Mutating a minibinder against a bacterial DUF3006 protein

The target was a bacterial DUF3006 domain-containing protein.

Target sequence: MSEHEFEVWVVDSVGDGIAVLVEEGDEELPSLIEMSADLLGSVAIEGAVLVVPLGEIGEPLWDKAKRNLDREQALKAEAERMLDRLQKRDPGGDIAL

Starting minibinder sequence: NRLKEKLEKILELSKKIKKKLSKQWMIYLIQMVEALPDISDDIIELKKVVRYFYQTFVKMKENPGKRGEYMKKLNKAINEIIELLKKVIAQQ

Computed backbone of the complex, before any changes:
């Protein structure tokens, strides 16, 4: 897969007309950007995983972003497994701060 | 020092999370912290506070009427995470 054909971003939150996006990747700290939810249109949905094509100079083409529902379900399932593991290792209760 | 470099990246991410609560960043934080070796009581405590932080965030999302109460707990927890990280980094 060419590193210049698309990027993957997760819609972290949508509120007050602003979408917060976090880039999927593990080489560096994941990038976070904010943009108008209107630029994303119907894909501005919290939890959506967006496959964003790149233009000729490597710029993300947000108006062509498409949801990847299989990745969304995979991410949701992994988060649920992680939460289950956290609850079993530390069931909560008397954690003092 | 590979451990120190990893801890510094975790500290940077924690400071970003303090400024902007992002579920995806919290997931990365947990993954990075859980991978740390249990070589000191401070690292063990760090893991506990990171788990508490995420669980508290989930509870806040489930209880929108108590957001203010949960935000106070989250702010306290992220500050503790940052202080523990600084302490462990200083030991490396």
């Amino acid at each position: 897969m060419s590193e210049h054909e698309f990027e993957v971003w997760v819609v972290d939150s949508v509120g007050d007309g602003i979408a917060v996006l976090v880039e999927e990747g593990d080489e560096e700290l994941p990038s976070l950007i904010e943009m108008s939810a209107d630029l994303l249109g119907s894909v501005a949905i919290e939890g959506a995983v967006l496959v964003v094509p790149l233009g000729e100079i490597g710029e993300p083409l947000w108006d062509k972003a498409k949801r990847n529902l299989d990745r969304e379900q995979a991410l949701k399932a992994e988060a649920e497994r992680m939460l289950d593991r956290l609850q079993k290792r530390d069931p909560g209760g008397d954690i003092a701060l | 020092n590979r451990l120190k470099e990893k801890l510094e990246k975790i500290l940077e991410l924690s400071k970003k999370i303090k400024k902007k609560l992002s579920k995806q960043w919290m997931i990365y934080l947990i993954q990075m912290v859980e991978a740390l070796p249990d070589i000191s009581d401070d690292i063990i405590e760090l893991k506990k506070v990171v788990r508490y932080f995420y669980q508290t965030f989930v509870k806040m999302k489930e209880n929108p009427g108590k957001r203010g109460e949960y935000m106070k707990k989250l702010n306290k927890a992220i500050n503790e995470i940052i202080e523990l990280l600084k302490k462990v980094i200083a030991q490396q």

All structures, and all judgments of whether a mutation helped or hurt binding, were computed rather than measured.

In round 1, the binder mutation S22K was likely a large setback relative to the parent, meaning the best design so far. S22 sat in a loop and hydrogen-bonded to the target's D12. With lysine there, the binder could not be placed reliably. Lysine's charge should suit aspartate, so its length may have been the problem.

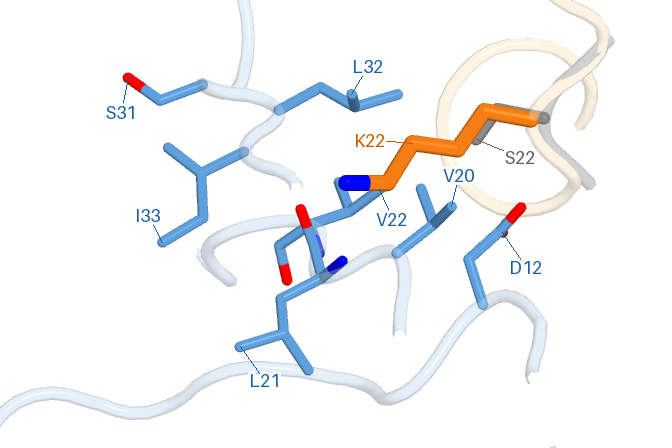
S22K laid onto the parent's pose near the target's D12, V20 and L32, with the old side chain gray, the new one orange and target residues blue. Here and below, any dashes link polar atoms that lie close in one sampled model; only those that persist from model to model count as bonds in the text.

When S22N was introduced in round 2, predicted binding was greatly weakened. Asparagine can form hydrogen bonds and is much shorter than lysine, yet it too gave no trustworthy complex. The spot beside the target's D12 seemed to need serine's small size or particular geometry.

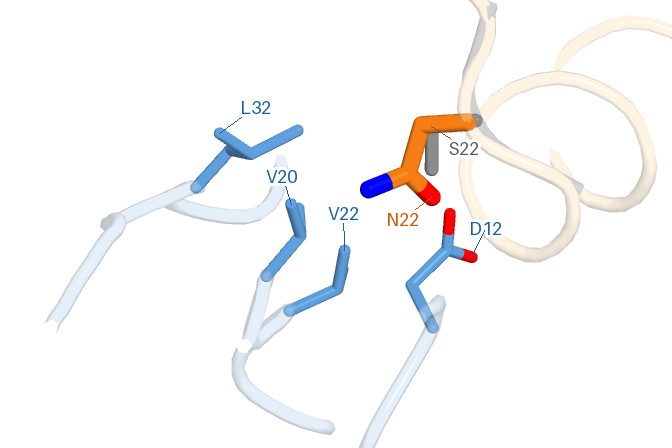
S22N laid onto the parent's pose beside the target's D12, V20 and V22.

In round 3, the modelled interaction benefited greatly from Y28K. The tyrosine, on helix 2, had rested against the target's P30. Lysine kept that contact, packed against the target's E28 and hydrogen-bonded to the backbone of its E27. A flexible, positive side chain plausibly suited this acidic loop. The binder's K9 also gained a salt bridge to the target's E28, and binder L13 met target L29. This variant became the parent.

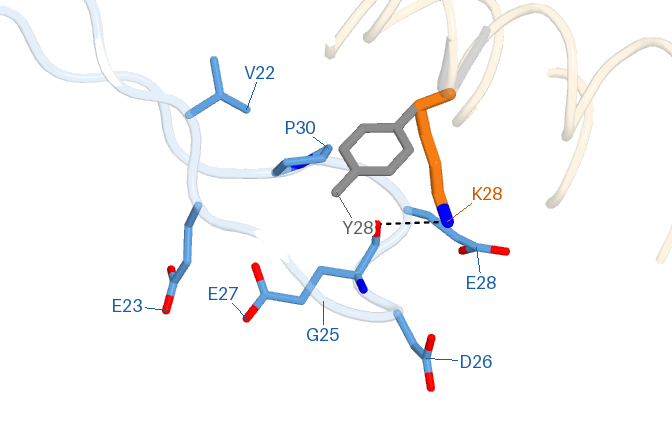
Y28K with the target's E27, E28 and P30.

Q24R, in round 4, was likely a setback. The glutamine on helix 2 lay against the target's V10 and V22 and made a backbone hydrogen bond to its D12. Arginine preserved these contacts and added a salt bridge to the target's E24, so the contacts alone did not explain the loss.

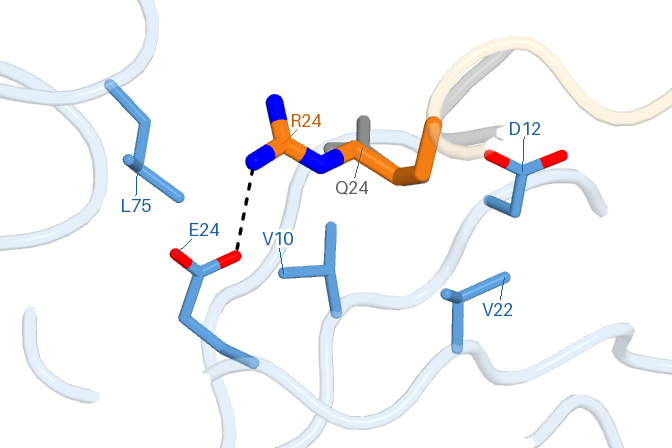
Q24R with the target's V10, D12, V22 and E24.

With S22R and K23Y together in round 5, predicted binding fell sharply. Both original residues had hydrogen-bonded to the target's D12, the lysine through a backbone bond, and the variant had no dependable placement. Losing serine may have been enough, given the earlier rounds, but the tyrosine's part could not be separated.

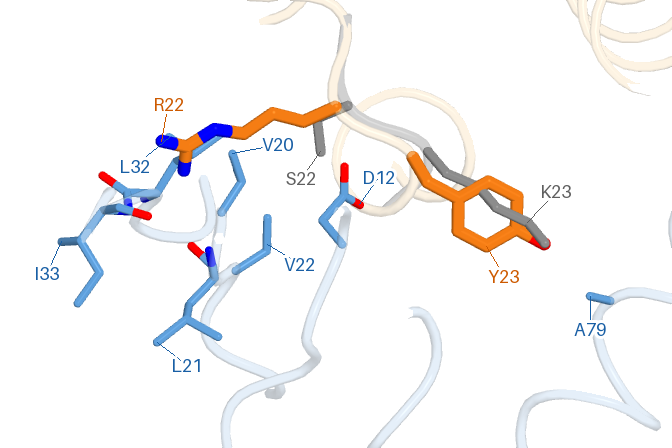
S22R and K23Y laid onto the parent's pose near the target's D12, V22 and A79.

The computed interaction was essentially unaffected by W25L in round 6. On helix 2, tryptophan had covered the target's P30 and L32 and hydrogen-bonded to that proline's backbone. Leucine kept the packing and reached the target's V22, while the binder's K16 took up a bond to the same backbone, perhaps compensating. Contacts from binder L13 to target L29 and binder Y54 to target M82 disappeared. The parent kept tryptophan.

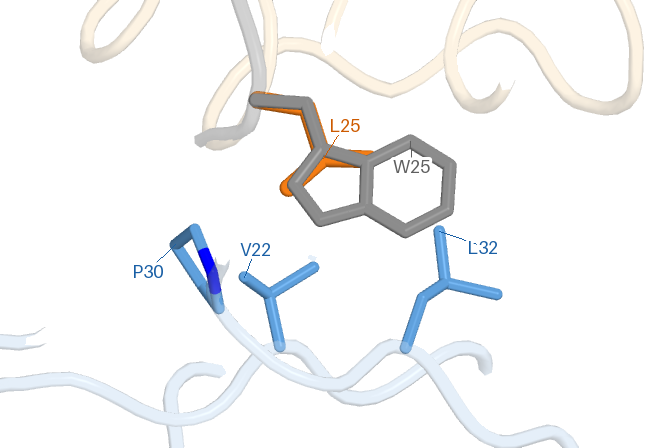
W25L with the target's V22, P30 and L32.

Round 7's E80K was likely a step backward. Glutamate and lysine both leaned on the target's L97 from helix 4, though the binder's Y54 lost touch with the target's M82. Nothing in the local contacts showed why reversing the charge should hurt.

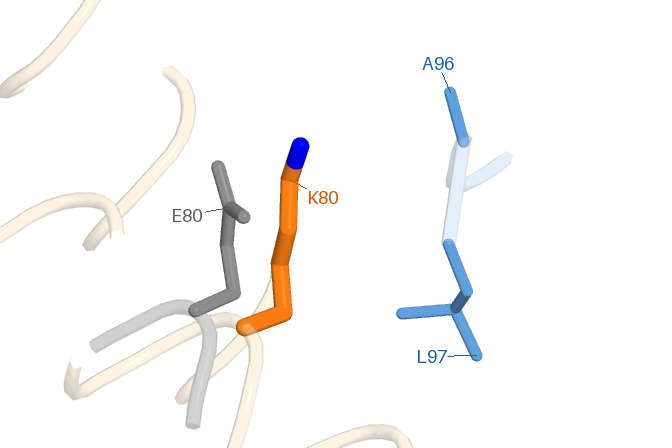
E80K beside the target's A96 and L97.

Introducing K28Y and I30Y in round 8 left predicted binding far weaker, with no convincing complex. The first mutation removed the lysine that had engaged the target's acidic loop, undoing round 3. The second put a bulky ring where isoleucine had fitted against the target's M82 and L86. Crowding there may have added to the damage.

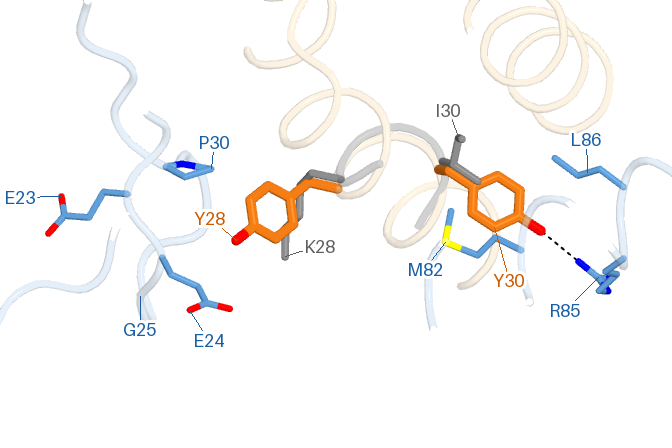
K28Y and I30Y with the target's P30, M82 and L86.

In round 9, the modelled interaction suffered badly from Q24V and K61H. In the parent, Q24 had contacted the target's V10, D12 and V22, and K61 on helix 3 had formed a salt bridge with the target's E46. Valine is less comfortable in a helix and histidine is mostly uncharged, so either could have contributed, but the variant's position was too uncertain to tell.

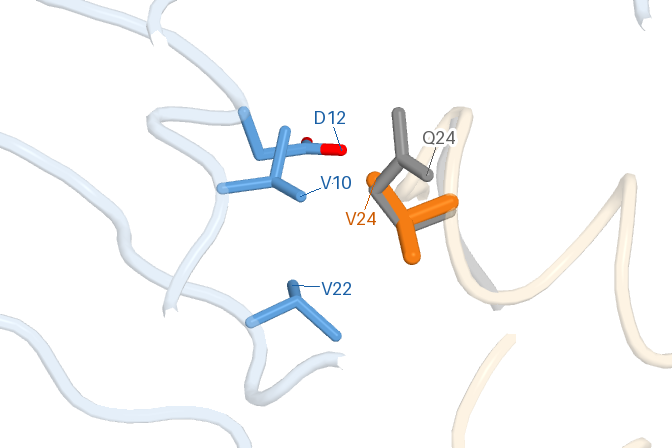
Q24V with the target's V10, D12 and V22.

Q24T, in round 10, was likely a major setback. Threonine retained the backbone bond to the target's D12, added another hydrogen bond to it and still touched its V22, but no longer reached its V10. The binder's L13 and Y54 lost the target's L29 and M82, respectively, although binder V58 gained target L83. A short, branched side chain seemed a poor substitute for glutamine, even with extra hydrogen bonding.

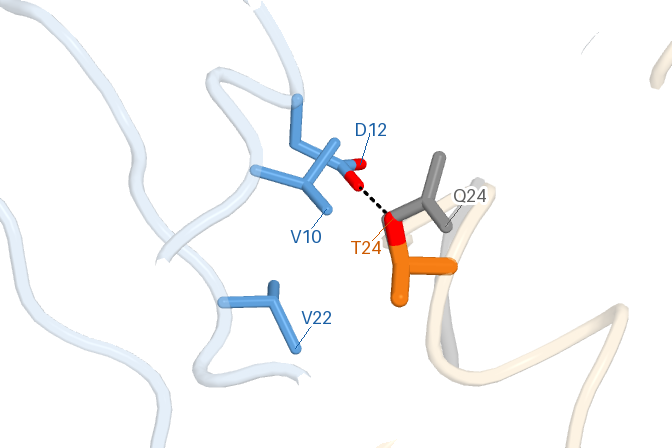
Q24T with the target's V10, D12 and V22.

When S22N and K28S entered the parent in round 11, predicted binding dropped steeply, and no reliable arrangement emerged. The asparagine had already fared badly alone beside the target's D12. Serine at binder position 28 was probably too short to replace lysine's contacts with the target's E27 and E28, though its own cost was not isolated.

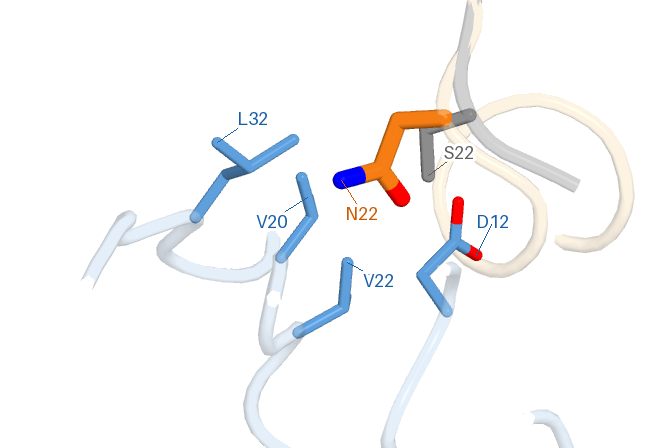
S22N laid onto the parent's pose near the target's D12, V22 and L32.

In round 12, the computed interaction suffered heavily from S22K, now tried in the parent carrying K28. Replacing the serine that bonded to the target's D12 again left the binder without a credible placement. Better contacts at the acidic loop apparently could not make up for it.

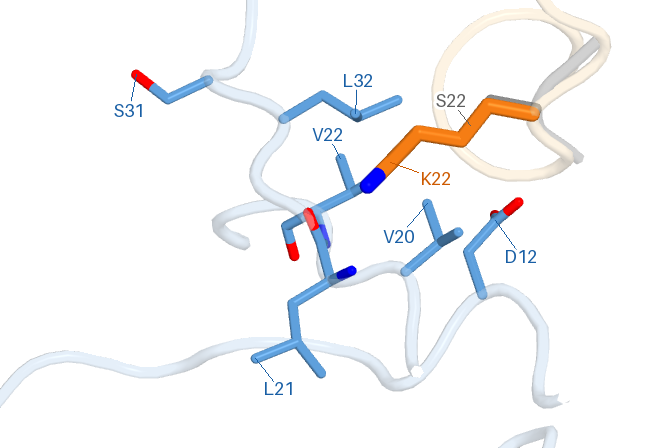
S22K laid onto the parent's pose near the target's D12, V20 and L32.

A77V, in round 13, was likely a setback. The alanine on helix 4 had only grazed the target's L97, and valine made no consistent target contact despite being larger. Valine's lower preference for helices may have mattered, but such a faint contact offered little explanation.

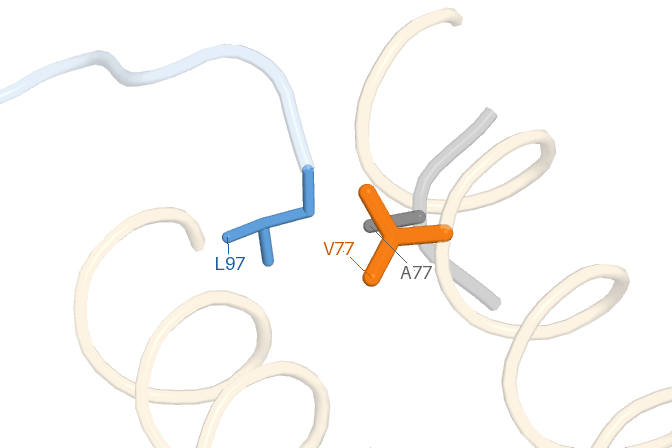
A77V near the target's L97.

With K28H in round 14, predicted binding was weakened. Histidine stayed against the target's P30 but lost the packing on its E28 and the hydrogen bond to its E27 backbone. This resembled the original tyrosine, suggesting that neither ring could supply lysine's reach and charge.

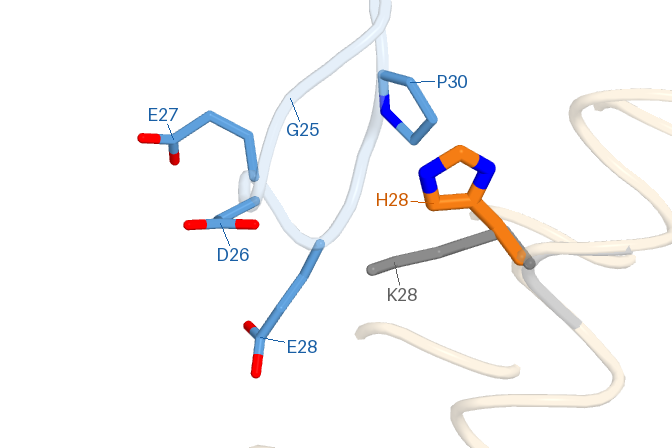
K28H with the target's E27, E28 and P30.

The modelled interaction suffered greatly from E12W and K28I in round 15. The binder's E12, on helix 1, had lain against the target's L29, and the variant could not be positioned with confidence. Isoleucine cannot form a side-chain hydrogen bond to the acidic loop, and tryptophan may have been too bulky, but neither could be blamed alone.

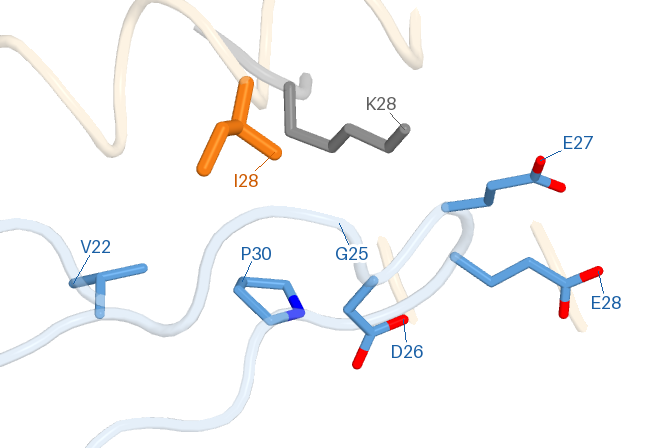
K28I with the target's E27, E28 and P30.

R51D, in round 16, was likely an improvement. The arginine on helix 3 had packed against the target's L86 and R89, putting like charges close together. Aspartate kept the leucine contact and formed a salt bridge with that R89, presumably turning repulsion into attraction. The binder's E34 also gained a salt bridge to the target's R85, and binder Q55 and V58 met target Q87 and L83, respectively, while binder Y54 lost target M82. The mutation was carried forward.

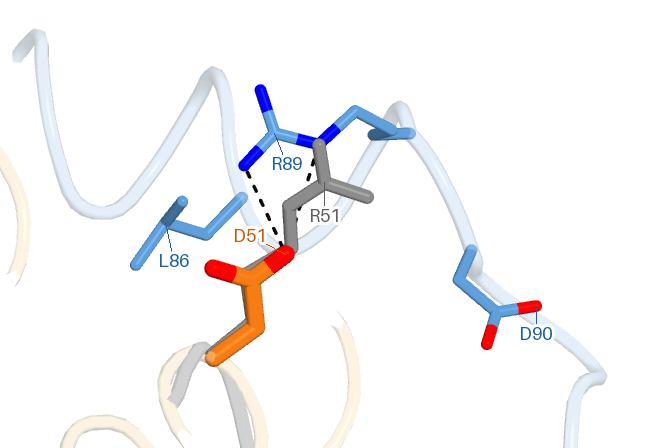
R51D with the target's L86, R89 and D90.

When I30V was added in round 17, predicted binding improved. Valine on helix 2 touched the target's M82 and L86 just as isoleucine had. Elsewhere, the binder's E34, Y54 and K76 gained packing against the target's R89, M82 and L97, respectively. The smaller side chain may have let the surfaces settle closer. This variant became the parent.

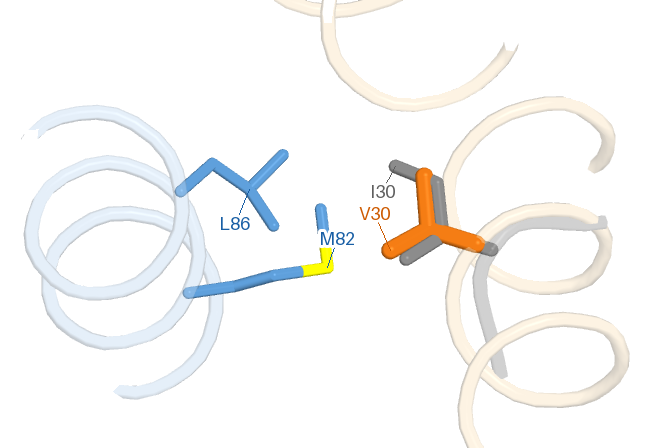
I30V with the target's M82 and L86.

In round 18, the computed interaction was little affected by W25L in the updated parent. Leucine again covered the target's P30 and L32 without tryptophan's hydrogen bond, suggesting that this bond was dispensable. The binder's K6 gained a salt bridge to the target's E28, while binder L13 lost target L29. The mutation was not kept.

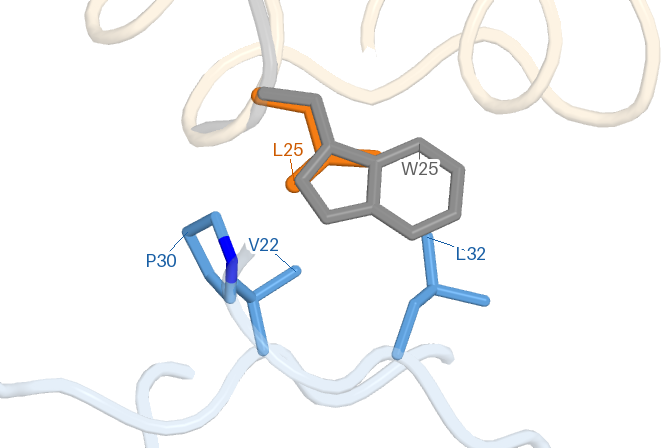
W25L beside the target's V22, P30 and L32.

K16R and Q55L together, in round 19, were likely an improvement. On helix 1, lysine had made no lasting target contact, and arginine only brushed the target's L29 and P30. On helix 3, leucine kept glutamine's contact with the target's L86 and traded its Q87 for its D90, while binder Y54 lost target L83. Leucine against leucine is a plausible hydrophobic match, but neither mutation was tested alone. Both were kept.

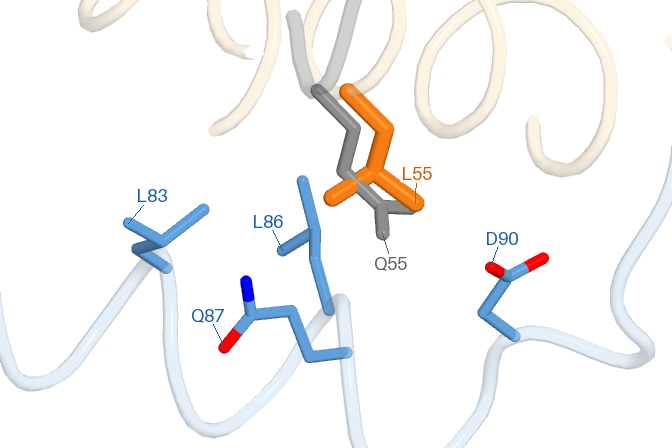
Q55L with the target's L86, Q87 and D90.

The best design overall carried K16R, Y28K, I30V, R51D and Q55L. It was predicted to bind far better than the start, with a confidently modelled interface.

Final sequence: NRLKEKLEKILELSKRIKKKLSKQWMIKLVQMVEALPDISDDIIELKKVVDYFYLTFVKMKENPGKRGEYMKKLNKAINEIIELLKKVIAQQ

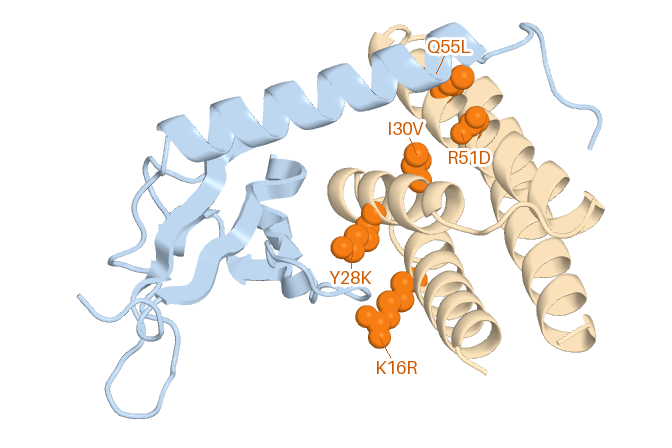
The whole final complex, with the target pale blue, the binder pale orange and side chains that differ from the start as orange spheres.

Against the target's strands, the predictions favored serine at binder position 22 to bond with target D12, and glutamine at binder position 24 to cover target V10 and V22. Binder position 25 accepted either tryptophan or leucine against the target's P30 and L32. The target's acidic loop around E27 and E28 was best served by lysine at binder position 28.

Along the target's helical face, the predictions favored compact hydrophobic packing and complementary charge: valine at binder position 30 against target M82 and L86, and the binder's acidic E34 and D51 facing the patch formed by target R85 and R89. The binder's L55 and R16 were supported only as a pair.

The changes to avoid in the binder, by these predictions, were larger residues at position 22, arginine or threonine at 24, rings at 28, valine at 77, lysine at 80, and a positive charge at 51 next to the target's R89.